# Reading a minibinder interface on a PIN domain protein

## The starting design

The target is a PIN domain-containing protein from Cytophagales.

Target sequence: MNLVVDTNIVFSAILNTNSRIANILTKPDSGLIFHAPTYLLSELVEHRQKLKKALKLSTSEILELTHLVTHRIHFIEEEQVSSQNWITADQLTAAVDSDDIAFVALALELKCALWTGDKKLQREISDIEILSTNLLEGMIKS

Starting minibinder, 65 residues: MTKVEEVEELIRSGAYDPDDPRIRLALMWAAPDGGEPDEDDPEVDEVLDVLLEYLREIRRARAAQ

Structure prediction before any mutation:
Amino acid sequence: MNLVVDTNIVFSAILNTNSRIANILTKPDSGLIFHAPTYLLSELVEHRQKLKKALKLSTSEILELTHLVTHRIHFIEEEQVSSQNWITADQLTAAVDSDDIAFVALALELKCALWTGDKKLQREISDIEILSTNLLEGMIKS
Amino acid sequence: MTKVEEVEELIRSGAYDPDDPRIRLALMWAAPDGGEPDEDDPEVDEVLDVLLEYLREIRRARAAQ
């Protein structure tokens, strides 16, 4: 099953590598294929000092944790998403955070679900399937 | 040779895997504004050490294939 992973899912996994989220991202043979826009990498760099402060770890240790969490994620370039899907995503996210555009656009392009804990997205967007961690766990346990 | 020069040499020699997100992330972290990495910054210096280790690891893996 293909799945787009949002920024906060990855941040949550880095901040607690024993979390349910981290276990899902790192589990071999889960039947899940993870995707993210390269925009997510820009978000990690932007918040690097916040990650270091929260975990009280060195830069090298944070980079290694990030690799652990993200090594099974396929990062997709902005140019690999059609202009129409960017336009549609922009329209769909008009009432939500503009930072969500890239994730919605990729989910439209891949015709797959978006994994997020964002309840506002769950309420406001119906054009793509939105999966919470609880729903996702229920799917992979069966 | 500076760490930046060594990174450039390894990339030029074909050690860089453009699909490896840890290399891409380390490059972005070393120079977030897209300019030249500041080797006098202790954090940048640490990132360059991590980046060099990743590039050397990839080169070794490719040589073994």

The binder's second and third helices lie against a mostly helical face of the target. From helix 2, L25, M28 and W29 cover a largely nonpolar patch that includes target L41, V45 and L63, while R24 pairs with target E77. From helix 3, E43 and E46 hydrogen-bond around target T59. All structures and effects on binding described here come from computation, not experiment.

## A26I

Binder A26, in helix 2, makes no steady contact with the target. A26I is predicted to leave the binder about equally potent. The isoleucine reaches target L63, but binder L25 loses that same contact, so the gain may simply be a trade. The starting design remains the running best.

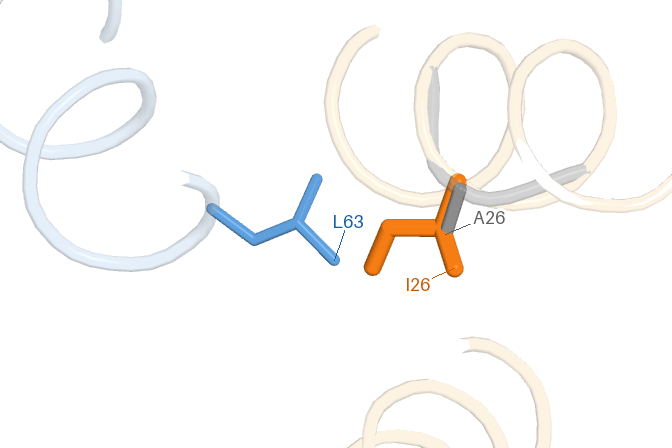
A26I beside target L63, with the old side chain gray, the new one orange and target residues blue. The close-ups each come from a single predicted structure, whose polar contacts are dashed; a bond that most other predictions lack is treated as absent in the text.

## R22K+W29R

In helix 2, R22 rests against target H67, and W29 against target R48, T59, I62 and L63. This mutant is predicted to bind far worse and is dropped. No reliable pose emerges, but a positive charge replacing a ring beside target R48 is a plausible culprit.

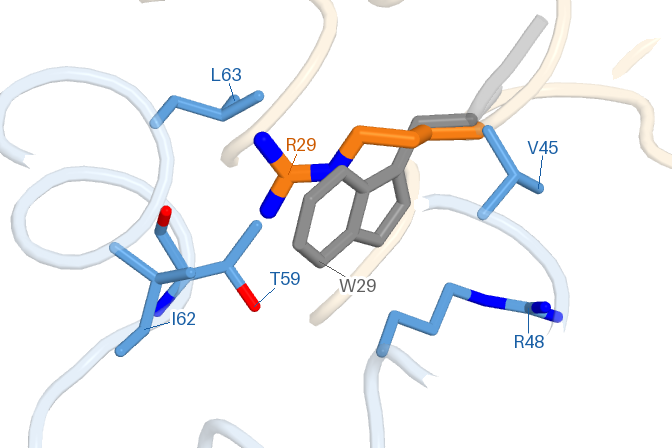
W29R laid onto the earlier pose, with target V45, R48, T59, I62 and L63.

## M28R+E46D

M28 in helix 2 covers target L41, S42 and V45; E46 in helix 3 hydrogen-bonds to target S58, S60 and the nearby backbone. We expect weaker binding from this pair, which is not kept. The pose is uncertain. Arginine may suit the nonpolar patch poorly, or aspartate may be too short.

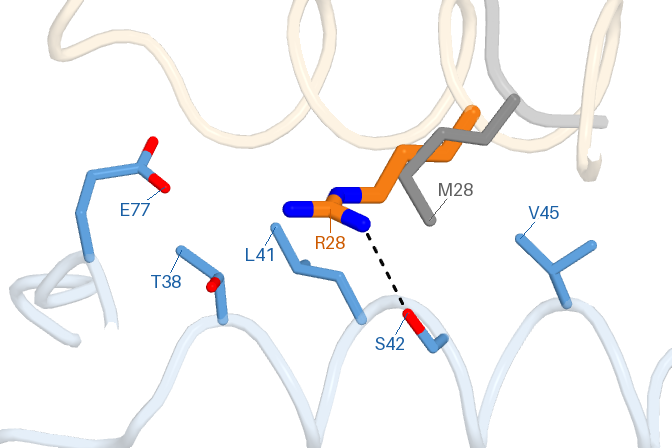
M28R with target T38, L41, S42, V45 and E77.

## R24K+E46L

R24 in helix 2 touches target T38 and L41 and forms a salt bridge with E77, while E46 bonds around target S60. These substitutions weaken the modelled complex and are discarded. The binder's placement is unclear, though we know lysine retains the charge whereas leucine's side chain cannot hydrogen-bond.

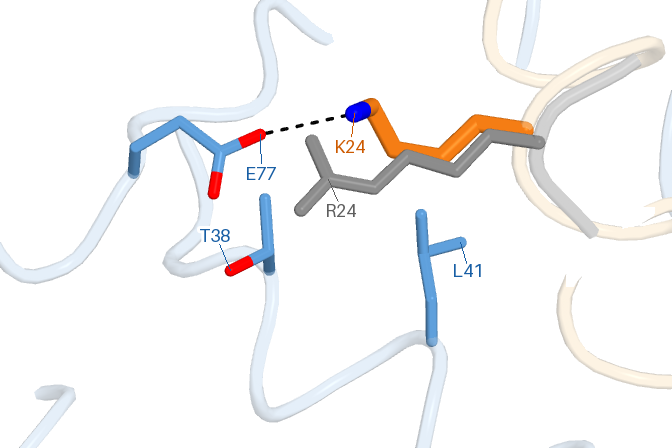
R24K with target T38, L41 and E77.

## A26I+W29Y

A26 has no steady partner, and W29 lies between target R48 and L63. The predicted verdict is an improved binder, and this becomes the running best. I26 meets target L63, Y29 trades target I62 for V45, and binder E43 gains a salt bridge to target R48, although some contacts elsewhere fade. Since A26I alone changes little, tyrosine probably contributes, perhaps only in combination with it.

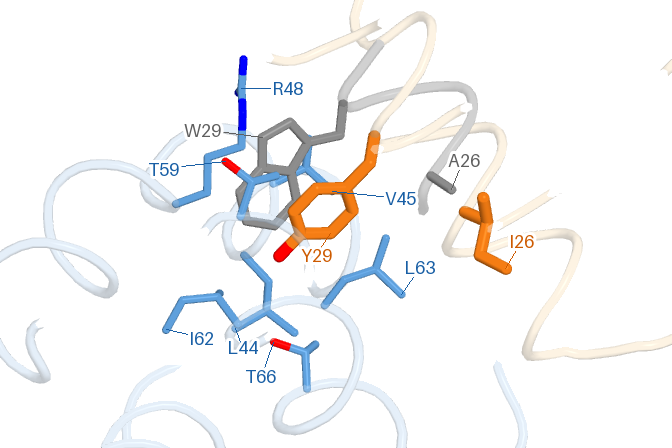
W29Y and A26I among target residues including V45, R48, T59, I62 and L63.

## R24D+L25K

In the running best, R24 only grazes the region around target E77, and its helix 2 neighbour L25 touches target T66 and H67. The substitutions are predicted to make the binder far less potent, so we set them aside. Without a dependable pose, we can only suspect repulsion from target E77 or the cost of burying lysine.

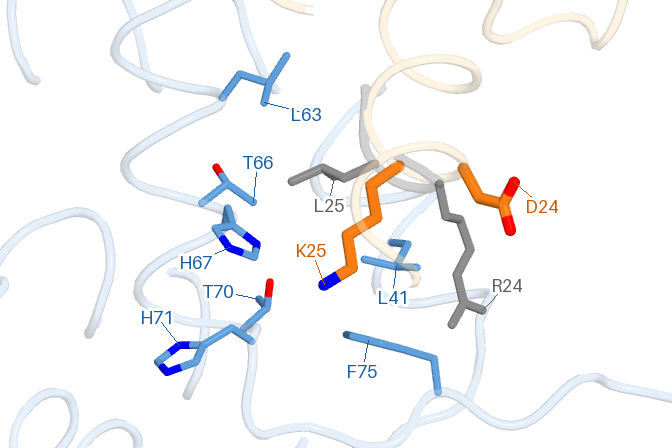
L25K and R24D laid onto the earlier pose, near target L41, L63, T66, H67 and F75.

## L25V

Here L25, against target T66 and H67, changes alone. The mutant binds worse in the model and is not kept. Valine only brushes the target, and binder I26, M28 and Y29 each lose a contact, despite gains elsewhere. Being hydrophobic seems insufficient without leucine's reach.

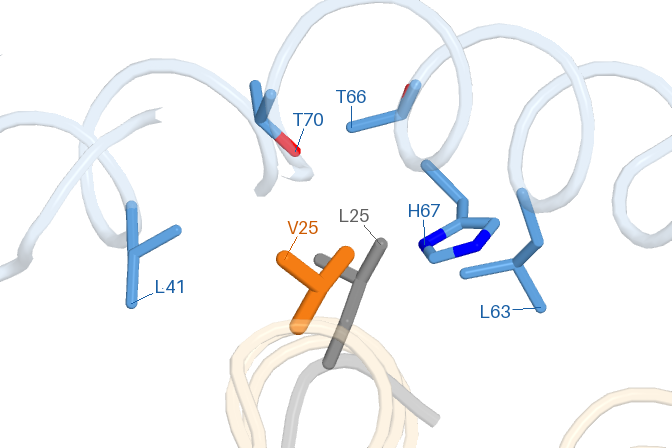
L25V with target L41, L63, T66, H67 and T70.

## R24Q+Y29W

R24 sits loosely near target E77, and Y29 contacts target V45, R48, T59 and L63. There is reason to expect much weaker binding, and the pair is rejected. No pose is trustworthy. Tryptophan is accommodated in the starting design, which casts some suspicion on losing the arginine.

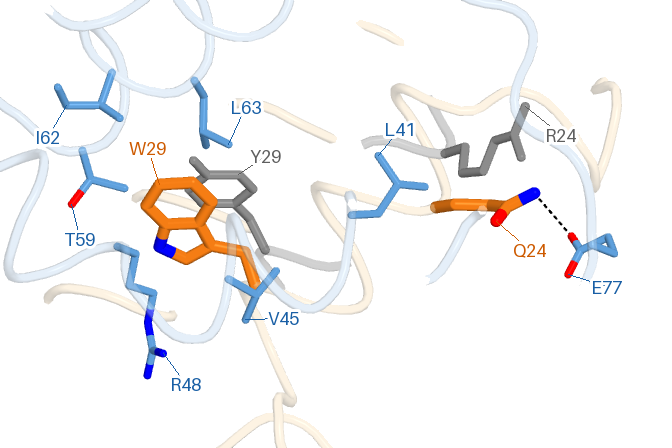
Y29W and R24Q with target residues including L41, R48, L63 and E77.

## M28T+Y29L

M28 touches target L41 and V45, beside Y29 and its contacts around target R48. With these substitutions the computed complex weakens sharply, so the running best stands. The pose is unresolved; shrinking both neighbours may leave the patch poorly filled.

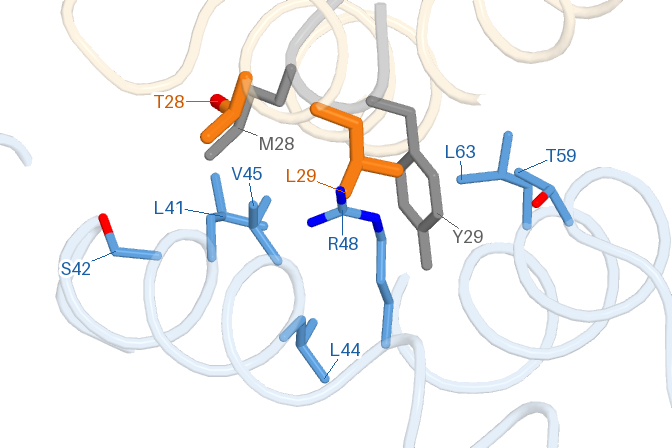
Y29L and M28T with target residues including L41, V45, R48 and L63.

## R22Y

R22, early in helix 2, touches only target H67. The prediction is an improved binder, which becomes the running best. Tyrosine contacts both target H67 and L63, while binder P21, R24 and V50 regain earlier contacts. An aromatic ring probably covers this histidine and leucine surface better than a flexible, charged chain.

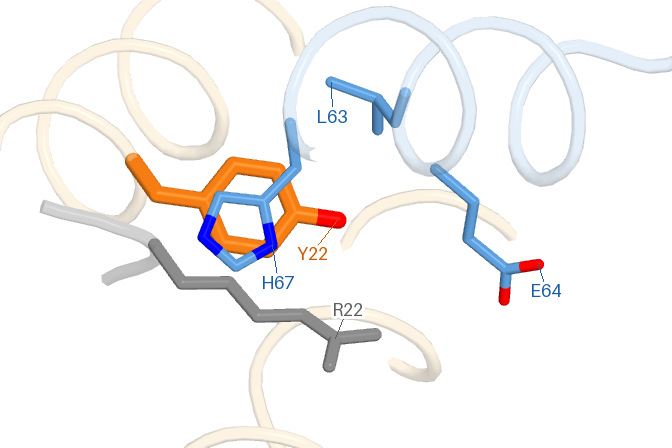
R22Y with target L63, E64 and H67.

## Y22Q+M28I

Y22 spans target L63 and H67, and M28 covers target L41, S42 and V45. This pair is expected to cut potency greatly and is dropped. With no convincing pose, we cannot separate the loss of the ring from the exchange of methionine for a shorter, branched residue.

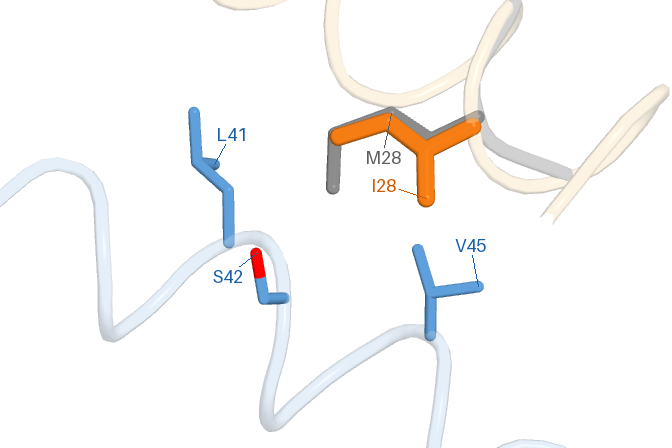
M28I with target L41, S42 and V45.

## Y29L+E46P

Y29 sits between target V45 and L63, and E46 hydrogen-bonds to target S58 and S60. The mutant is predicted to bind far worse and is discarded. Its placement is uncertain. Leucine gives up the aromatic surface, while proline removes the carboxylate and may distort helix 3.

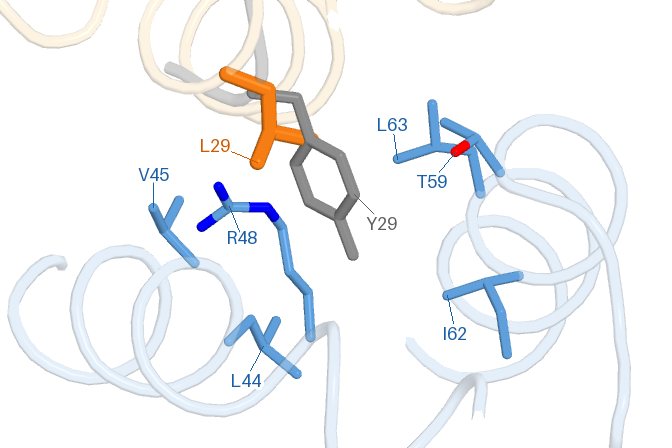
Y29L with target L44, V45, R48, T59, I62 and L63.

## R24E+E46S

R24 pairs with target E77, and E46 with target S58 and S60. We expect much weaker binding, so neither substitution is kept. E24 still touches target L41 but places a negative charge near E77, and S46 has no steady contact. Both repulsion and lost hydrogen bonds probably contribute.

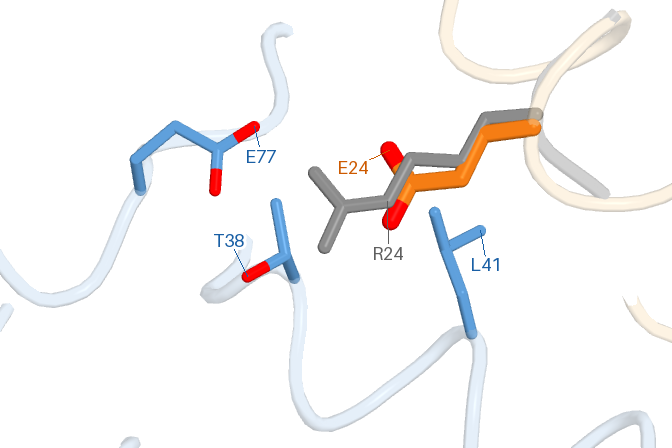
R24E with target T38, L41 and E77.

## V47G+V50A

Both helix 3 valines touch target L63, and V50 also meets target S60. These substitutions greatly weaken the modelled complex and are rejected. The small replacements scarcely reach the target, and binder E43 loses its hydrogen bond to target T59. Packing around the leucine is probably too sparse, and glycine may also loosen the helix.

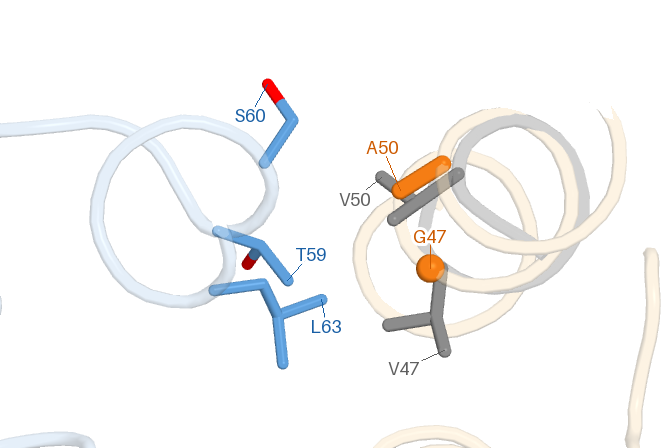
V50A and V47G with target T59, S60 and L63.

## Y29W

Y29, against target V45, R48, T59 and L63, now changes alone. The predicted verdict is an equivalent binder, and we retain tyrosine. Tryptophan trades target V45 for I62, and binder I26 loses target L63. Either ring apparently serves here, so any earlier advantage of tyrosine seems to depend on its surroundings.

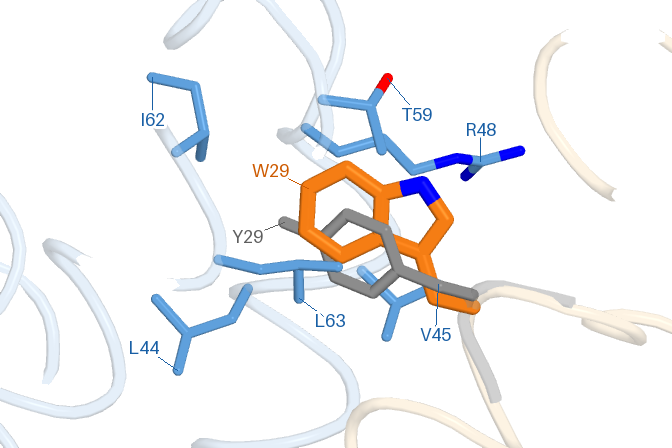
Y29W with target L44, V45, R48, T59, I62 and L63.

## P21M

P21, near the start of helix 2, rests on target F75. P21M renders the binder far less potent in the prediction and is dropped. Methionine finds no steady contact, and the pose shifts. Proline may help by fixing local shape as well as by touching the aromatic ring.

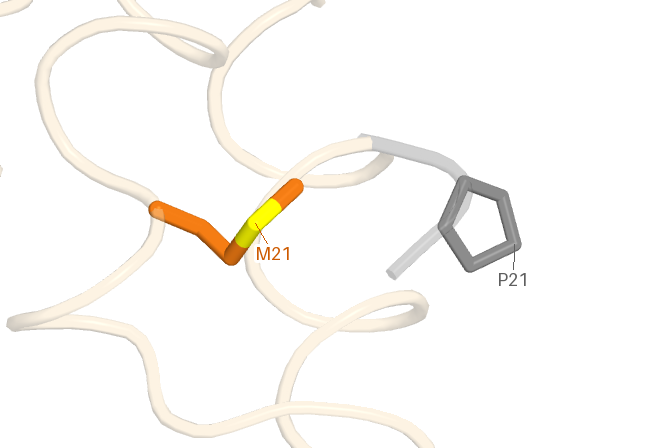
P21M with the old binder laid onto the new pose, and no target residue close enough to draw.

## M28L+E46N

M28 covers target L41, S42 and V45, and E46 bonds to target S58 and S60. The mutant is computed to bind worse and is not kept. Leucine retains only target V45, asparagine has no steady partner, and binder R24 loses target T38 and L41. Both replacements seem to lack reach.

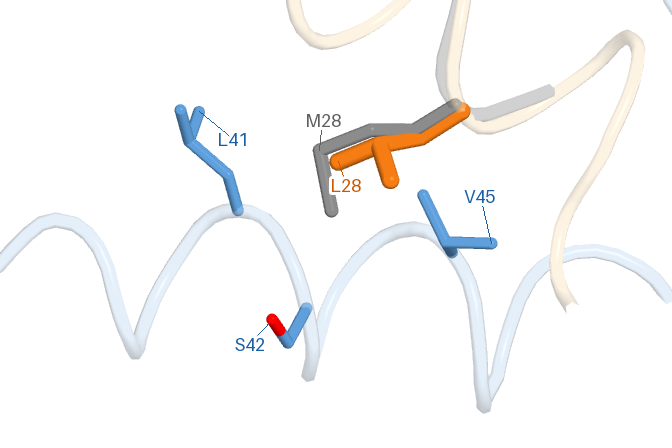
M28L with target L41, S42 and V45.

## L25F+E43S

L25 now touches target L41, L63 and T66. E43, in helix 3, hydrogen-bonds to target Q49 and T59 and pairs with K52. Much weaker binding is expected, and the running best stands. Phenylalanine adds target L44 and V45, but serine makes no steady contact, and the pose shifts, rearranging the contacts of binder P21 and Y22. The ring's bulk, the lost polar anchor or both may be responsible.

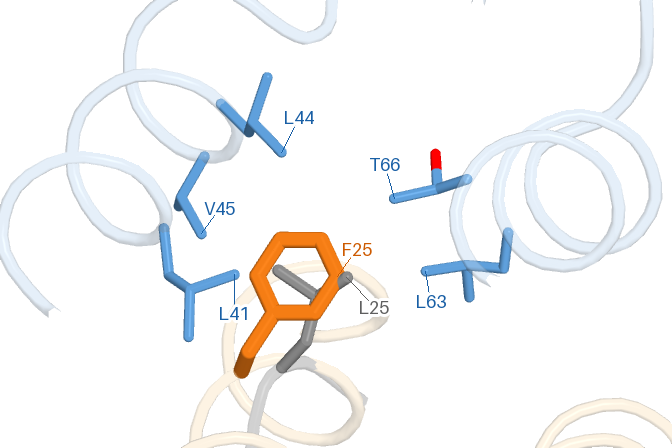
L25F with target L41, L44, V45, L63 and T66.

## V4L+I58Q

Neither binder V4 in helix 1 nor binder I58 in helix 3 steadily touches the target. With these substitutions the predicted complex strengthens, and the mutant becomes the running best. The new residues also make no steady contact, although binder P32, in a loop, now meets target R48. The contacts do not clearly explain the gain, and neither substitution can be credited alone.

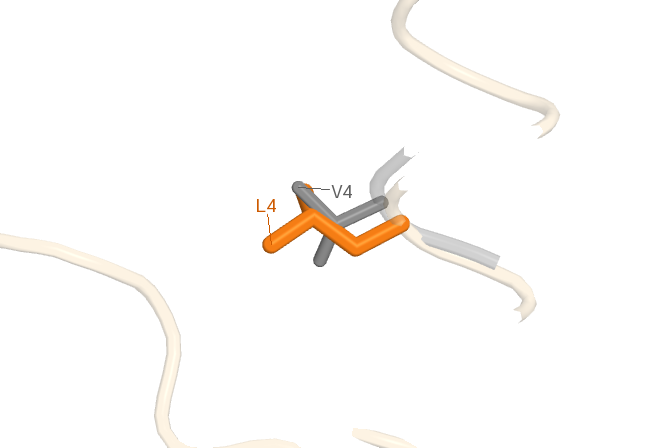
V4L, with no target residue close enough to draw.

## What this target wants

The best design overall carries V4L+R22Y+A26I+W29Y+I58Q. It is predicted to bind far better than the starting design, with a confidently modelled interface.

Final sequence: MTKLEEVEELIRSGAYDPDDPYIRLILMYAAPDGGEPDEDDPEVDEVLDVLLEYLREQRRARAAQ

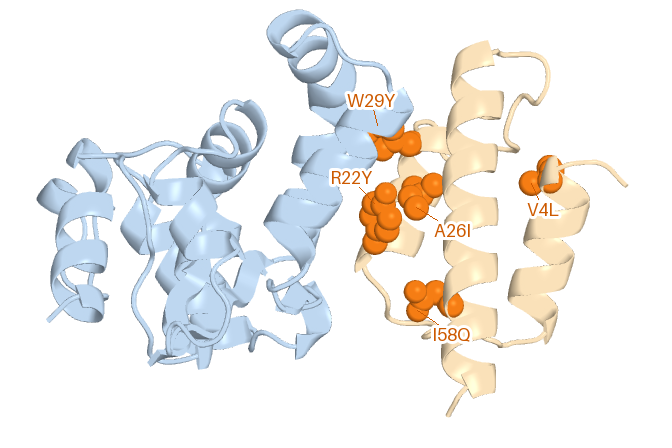
The whole final complex, with the target pale blue, the binder pale orange and side chains that differ from the start as orange spheres.

The predictions favor close nonpolar packing around target L63, supplied by binder Y22, L25, I26, Y29, V47 and V50. Binder position 22 does better with tyrosine than arginine, position 25 with leucine than valine, and position 29 accepts tyrosine or tryptophan. Binder P21 is best kept against target F75, and the long, flexible M28 across target L41, S42 and V45.

Around that patch, the predictions favor long charged side chains: binder R24 facing target E77, E43 facing target Q49, K52 and T59, and E46 facing target S58 and S60. The evidence for these and for M28 comes from paired substitutions, so their individual importance is less certain.

The models argue against putting charges into the nonpolar patch, placing an acid beside target E77, shortening the glutamates, shrinking the helix 3 valines, or adding bulk that may displace the binder.